# Minibinder mutations against an ATP-cone domain

The target is an ATP-cone domain-containing protein from the Patescibacteria group.

Target sequence: MYKVEKKDGTLEDFDRGKIINGAARAGASPEEAEKIADAIETWLPTAAKDNVVNSMVIRTKGLEVFRSLNPEAAAKFESYKKPEA

Starting minibinder sequence: NNNLDDIEERIEKLLEEVFEKYLEKVPDEDDEEKAEDELPKAAFKALEENFGEYEDDDDVDDLFNFALYEFMQESSSALKEAIEEKKKKKKQ

Backbone model:
């Protein structure tokens, strides 16, 4: 089973439901959220090292898929993540 | 998840306070577009100042971004209405 390496260095089991919930909160439709989760799960074997994937890498992948499915919604969500620092 | 629910509620209350204080300081119609740009900056700064203990928490980071997105979606029309109300008082 895949593990997610968190920013604090701890490991957490990969949770598809967490991906779906986060996508929905970012403005994805239910169908889009399922597709994002599917794409991440399909991609995990290629991204993982010893069944571990970094949380930021998963987040980046999820946004990438969201942009491909619904570029307008993804851009709107990303616009409110500004500014940095 | 129960800890995240409590943290989220605290975030939402803080963002309401940020919005109310920002409205007190928005002066005129020329600042309307600037307000849409500045409000999320003020909100994010307040979150960092009040929730610094969660600096290395991925889940709280995500909560910040989700709550800010939802806050801006809900606040945009209310912000415009408040600015219009100030314009009406000055117009008369």
């Amino acid at each position: 089973m895949y593990k997610v390496e968190k920013k604090d260095g701890t490991l957490e089991d990969f949770d598809r439901g967490k991906i779906i919930n986060g996508a929905a909160r970012a403005g994805a439709s239910p169908e889009e959220a399922e597709k994002i989760a599917d794409a991440i799960e399909t991609w995990l074997p290629t991204a993982a090292k010893d069944n571990v994937v970094n949380s930021m890498v998963i987040r980046t992948k999820g946004l990438e898929v969201f942009r491909s499915l619904n570029p307008e919604a993804a851009a709107k969500f990303e616009s409110y993540k500004k500014p940095e620092a | 998840n129960n800890n995240l629910d409590d943290i989220e509620e605290r975030i939402e209350k803080l963002l309401e306070e940020v919005f109310e204080k920002y409205l007190e300081k928005v002066p005129d119609e020329d600042d309307e577009e600037k307000a849409e740009d500045e409000l999320p900056k003020a909100a994010f700064k307040a979150l960092e100042e009040n929730f610094g203990e969660y600096e290395d928490d991925d889940d709280v980071d995500d909560l910040f971004n989700f709550a800010l997105y939802e806050f801006m979606q809900e606040s945009s029309s209310a912000l415009k209405e408040a600015i219009e109300e100030k314009k009406k008082k000055k117009k008369q």

All structures and binding effects described here are computed, not measured.

## 1. Binder positions 62 and 66

The first candidate changes Asp62 to Glu and Phe66 to Arg. In the starting binder's third helix, Asp62 forms a salt bridge with target Arg59, and Phe66 rests against target Gly22, Arg25 and Phe77. Predicted binding is far weaker, and no reliable complex emerges. A positive charge beside Arg25 may be unfavorable, but the two mutations cannot be separated.

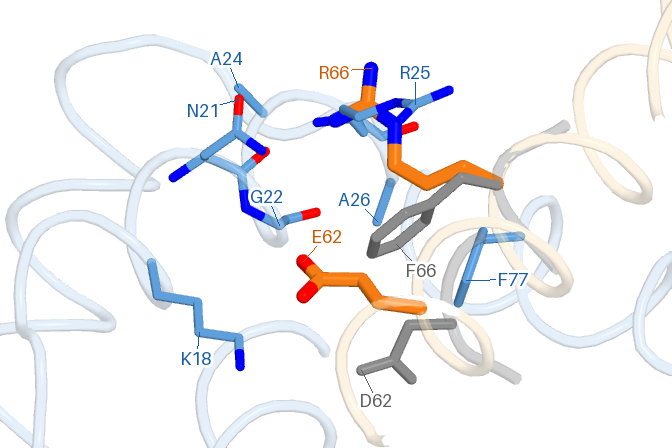
Phe66 to Arg and Asp62 to Glu, overlaid on the earlier pose near target Gly22, Arg25 and Phe77, with old side chains gray, new ones orange and target residues blue. Dashes in these pictures mark polar contacts in a single prediction; a bond that most other predictions lack is treated as absent in the text.

## 2. Binder position 66

Here Phe66 to Tyr alone alters the ring lying against target Gly22, Arg25 and Phe77. The candidate ranks about level with the parent sequence, which is retained. Tyrosine keeps the same partners, suggesting that the ring does the work and the hydroxyl adds little.

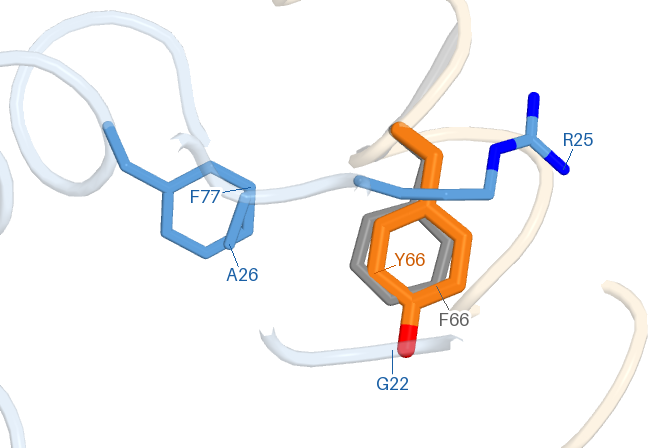
Phe66 to Tyr beside target Gly22, Arg25, Ala26 and Phe77.

## 3. Binder positions 40 and 44

The second helix receives Pro40 to Asn and Phe44 to Trp. Pro40 has no consistent target partner, and Phe44 only grazes target Pro83. The pair is expected to enhance affinity, and this candidate becomes the parent sequence.

Asn40 meets target Tyr80, while Trp44 lies along target Lys81, Lys82 and Pro83 and hydrogen-bonds to the Tyr80 backbone. Binder Glu48 also gains a salt bridge with target Lys82, and binder Glu55 a backbone hydrogen bond to target Lys7. Tryptophan's larger ring and NH donor plausibly suit the target's C-terminal loop, although neither mutation is tested alone.

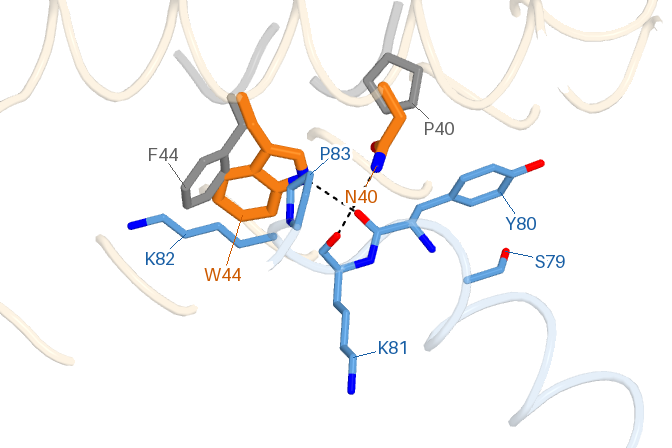
Phe44 to Trp and Pro40 to Asn beside target Ser79 through Pro83.

## 4. Binder position 68

Leu68 to Val shortens a third-helix side chain that just brushes target Tyr80. Computed binding goes up, and the mutation joins Asn40 and Trp44 in the parent sequence. Valine has equally marginal contact with Tyr80, so the contacts do not explain the gain.

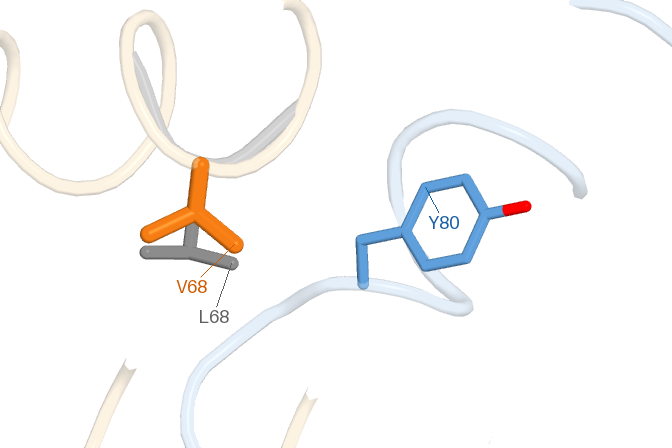
Leu68 to Val near target Tyr80.

## 5. Binder position 69

Tyr69 to Glu replaces a third-helix ring nestled among target Arg25, Ala26, Gly27, Lys76, Phe77 and Tyr80. This candidate scores far below the parent sequence. Glutamate retains only Ala26, Phe77 and Tyr80, and the bond from binder Glu55 to target Lys7 disappears. A carboxylate probably fits this largely nonpolar surface poorly, despite the basic residues nearby.

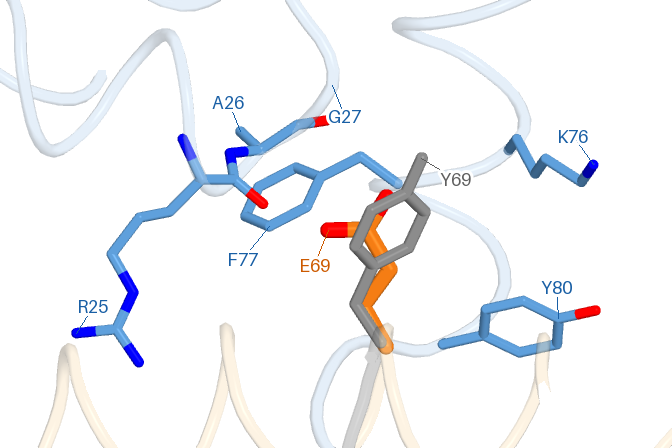
Tyr69 to Glu among target Arg25, Ala26, Gly27, Lys76, Phe77 and Tyr80.

## 6. Binder position 58

Asp58 to Glu lengthens an acid early in the third helix. The aspartate sits against target Lys6, Lys7 and Arg59, hydrogen-bonds to Ser55 and the Lys7 backbone, and forms a salt bridge and a backbone hydrogen bond with Arg59. Predicted binding is essentially unchanged, and Asp58 stays. Glutamate loses only the backbone bond to Arg59, so preserving the charge appears sufficient.

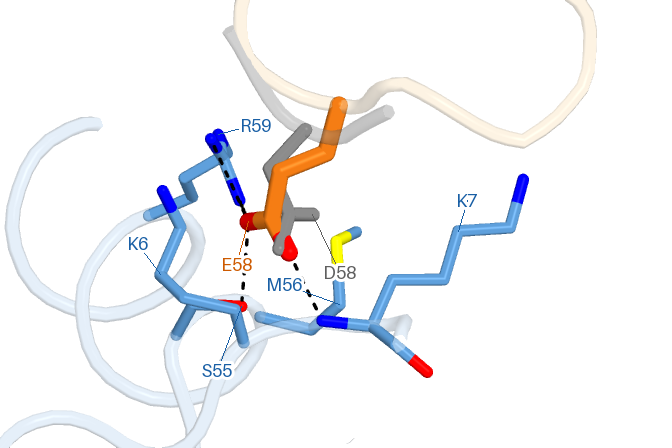
Asp58 to Glu among target Lys6, Lys7, Ser55 and Arg59.

## 7. Binder positions 59 and 69

This candidate combines Asp59 to Pro with Tyr69 to Asp. Asp59 forms salt bridges with target Lys6 and Lys18, close to the like-charged Glu12, while Tyr69 covers the patch around target Ala26, Phe77 and Tyr80. The mutations are expected to reduce affinity sharply, and the model finds no dependable binding position. Another acid at 69 could account for this, though proline also removes a useful charge and may disturb the helix.

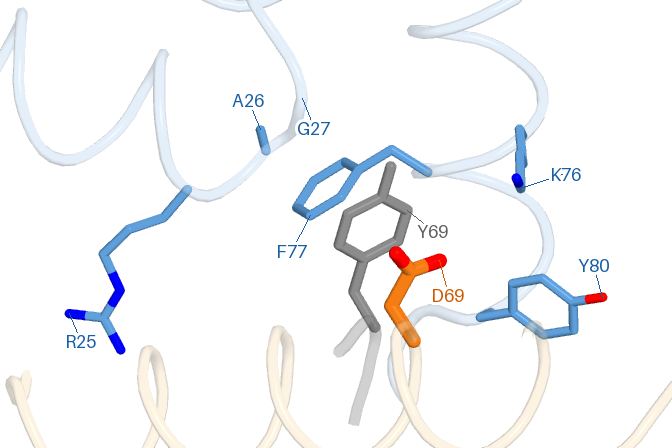
Tyr69 to Asp beside target Ala26, Phe77 and Tyr80.

## 8. Binder positions 8 and 63

Glu8 to Val and Leu63 to Phe both lie near target Arg25, which Glu8 salt-bridges from the first helix and Leu63 skims from the third. Computed binding goes down steeply. Phe63 leans on Arg25, but Val8 has no stable partner. Binder Asp58 also loses its hold on target Arg59, which pairs with binder Asp61 instead. Either the missing acid or the added bulk could be responsible.

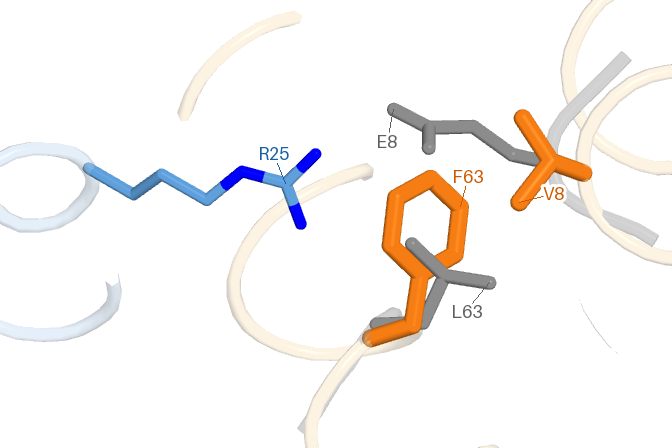
Leu63 to Phe and Glu8 to Val around target Arg25.

## 9. Binder positions 65 and 73

Asn65 to Phe and Gln73 to Ile make the third helix more hydrophobic. Asn65 lightly contacts target Phe77, Lys81 and Lys82, and Gln73 rests on target Lys76. The candidate ranks worse than the parent sequence.

Phe65 lies against Lys81, Ile73 keeps Lys76, and binder Asn40 gains a bond to the Lys81 backbone. However, binder Glu55 and Asp58 lose backbone hydrogen bonds to target Lys7 and Arg59, respectively. A shift in the interface may outweigh the new contacts.

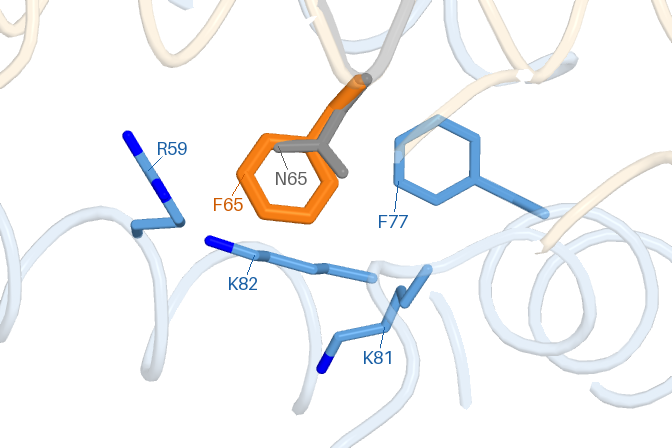
Asn65 to Phe near target Arg59, Phe77, Lys81 and Lys82.

## 10. Binder position 67

Ala67 to Ser adds a hydroxyl to a third-helix residue at the fringe of target Arg25. It scores level with the parent sequence and is not adopted. Serine remains just as peripheral, which probably explains the lack of effect.

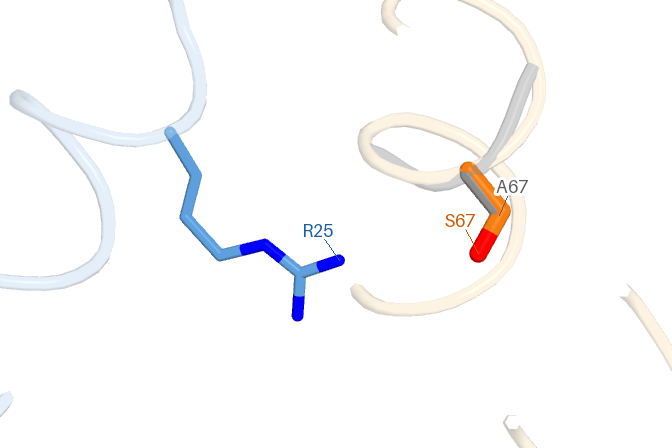
Ala67 to Ser near target Arg25.

## 11. Binder positions 66 and 69

Phe66 to His and Tyr69 to Trp exchange both rings that meet target Arg25 and Phe77. Predicted binding is much weaker. His66 no longer reaches Phe77, and both Trp69 and binder Gln73 are out of contact with target Lys76. Aromaticity alone seems insufficient, and ring size or polarity may matter at either position.

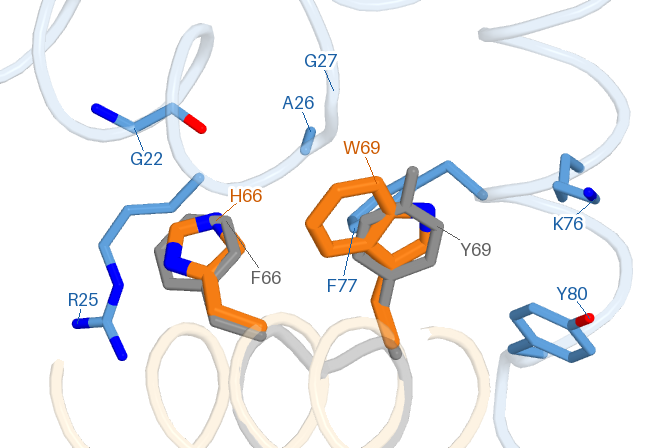
Tyr69 to Trp and Phe66 to His beside target Gly22, Arg25, Lys76, Phe77 and Tyr80.

## 12. Binder position 58

Asp58 to Asn neutralizes the residue linking target Lys6, Lys7, Ser55 and Arg59. The mutation is expected to reduce affinity. Asparagine keeps the hydrogen bonds to Ser55 and the Lys7 backbone but loses Arg59, which pairs with binder Asp61. Because the shape hardly changes, the missing charge is the likely cause.

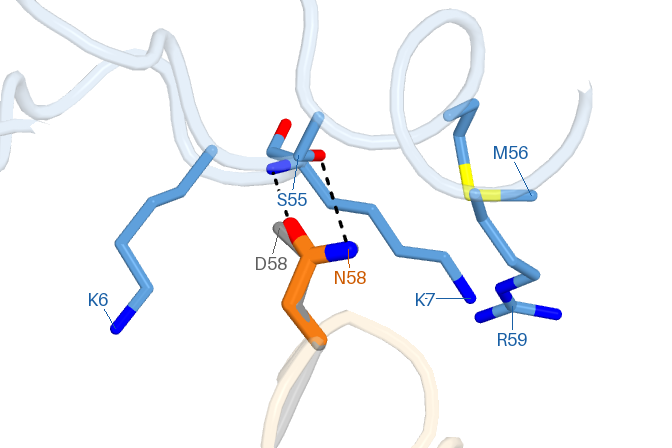
Asp58 to Asn among target Lys6, Lys7, Ser55 and Arg59.

## 13. Binder positions 58 and 70

Asp58 to Ser and Glu70 to Asn replace third-helix acids that form salt bridges with target Arg59 and Arg25, respectively. The candidate ranks far worse than the parent sequence. Ser58 holds only target Lys6 and the Lys7 backbone, and Asn70 makes no lasting contact. Binder Asp61 again picks up Arg59, apparently without compensating. Each mutation's share of the loss is unknown.

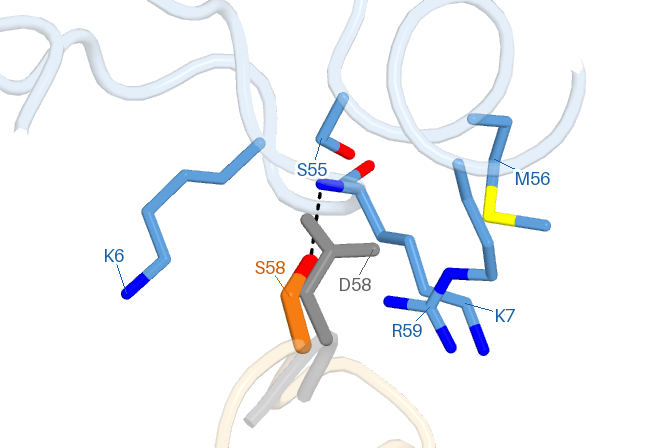
Asp58 to Ser among target Lys6, Lys7, Ser55 and Arg59.

## 14. Binder position 56

Asp56 to Lys reverses the charge of a loop residue that only skirts target Lys7 and Asp8. Computed binding holds steady, and the parent sequence is kept. Lysine stays at the margin, presumably too loosely engaged for its charge to matter. Binder Glu55 and Gln73 lose contacts with target Lys7 and Lys76 at no evident cost.

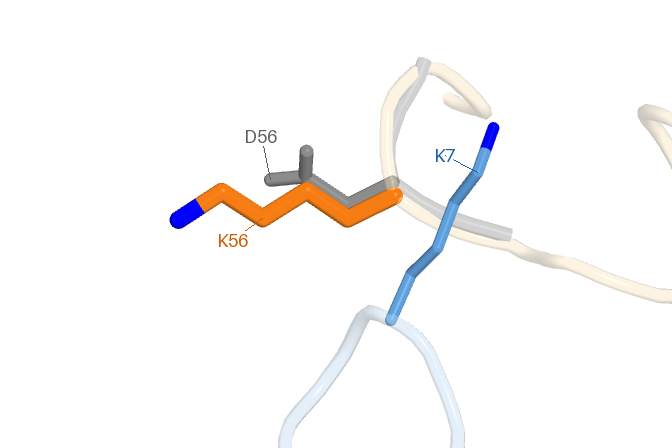
Asp56 to Lys near target Lys7.

## 15. Binder position 58

Asp58 to Lys makes the same reversal at the residue held between target Lys6, Lys7, Ser55 and Arg59. It scores far below the parent sequence and yields no trustworthy bound structure. Repulsion from the surrounding basic side chains is a likely reason.

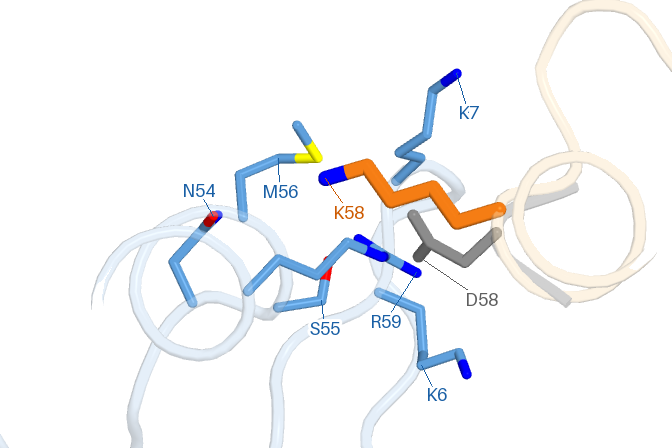
Asp58 to Lys, overlaid on the earlier pose among target Lys6, Lys7, Ser55 and Arg59.

## 16. Binder position 58

Asp58 to Tyr puts a large ring in place of the acid bonded to target Lys7, Ser55 and Arg59. Computed binding goes down markedly. Tyrosine touches target Lys7 and Met56 but makes none of the former polar bonds. Binder Asp56 takes over the Lys7 salt bridge from Asp61, and binder Glu55 and Gln73 lose contacts. Added bulk seems a poor substitute for the carboxylate.

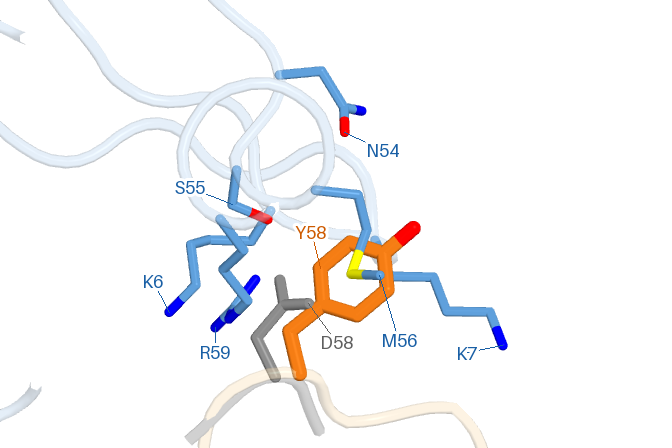
Asp58 to Tyr beside target Lys7, Ser55, Met56 and Arg59.

## 17. Binder position 62

Asp62 to Pro replaces another salt-bridge partner of target Arg59. Predicted binding is far weaker. Proline touches Arg59 and binder Asp61 pairs with it, but binder Asp58 sits less snugly against it. The lost charge and proline's tendency to distort helices may both contribute.

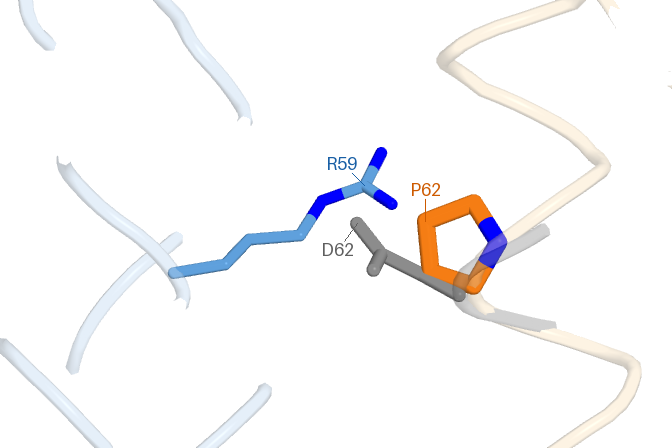
Asp62 to Pro beside target Arg59.

## Final design and target preferences

The best design is candidate 4, which carries Pro40 to Asn, Phe44 to Trp and Leu68 to Val. It ranks far better than the starting binder, and its interface is predicted with confidence.

Final sequence: NNNLDDIEERIEKLLEEVFEKYLEKVPDEDDEEKAEDELNKAAWKALEENFGEYEDDDDVDDLFNFAVYEFMQESSSALKEAIEEKKKKKKQ

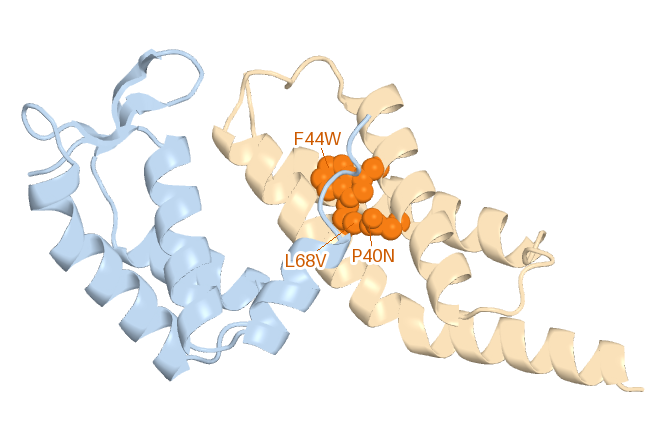
The final complex, with the target pale blue, the binder pale orange and the mutated side chains as orange spheres.

The predictions favor acids facing the target's basic residues. Binder position 58 has the clearest requirement, Asp or Glu, to engage target Lys7, Ser55 and Arg59. The model also pairs binder Asp59 with target Lys6 and Lys18, Asp61 with Lys7, Asp62 with Arg59, and Glu8 and Glu70 with Arg25, although the value of each individual salt bridge is less certain.

Around target Ala26, Phe77 and Tyr80, the predictions favor six-membered aromatic rings, with Phe or Tyr at binder position 66 and Tyr at 69. Trp44 and Asn40 together extend the interface along target Tyr80 to Pro83, and Val is preferred to Leu at 68 for reasons that remain unclear. The peripheral binder positions 56 and 67 tolerate the mutations tried. The computed results argue against neutral or positive residues at 58, acids at 69, proline at 62, and trading interface salt bridges for hydrophobic contact.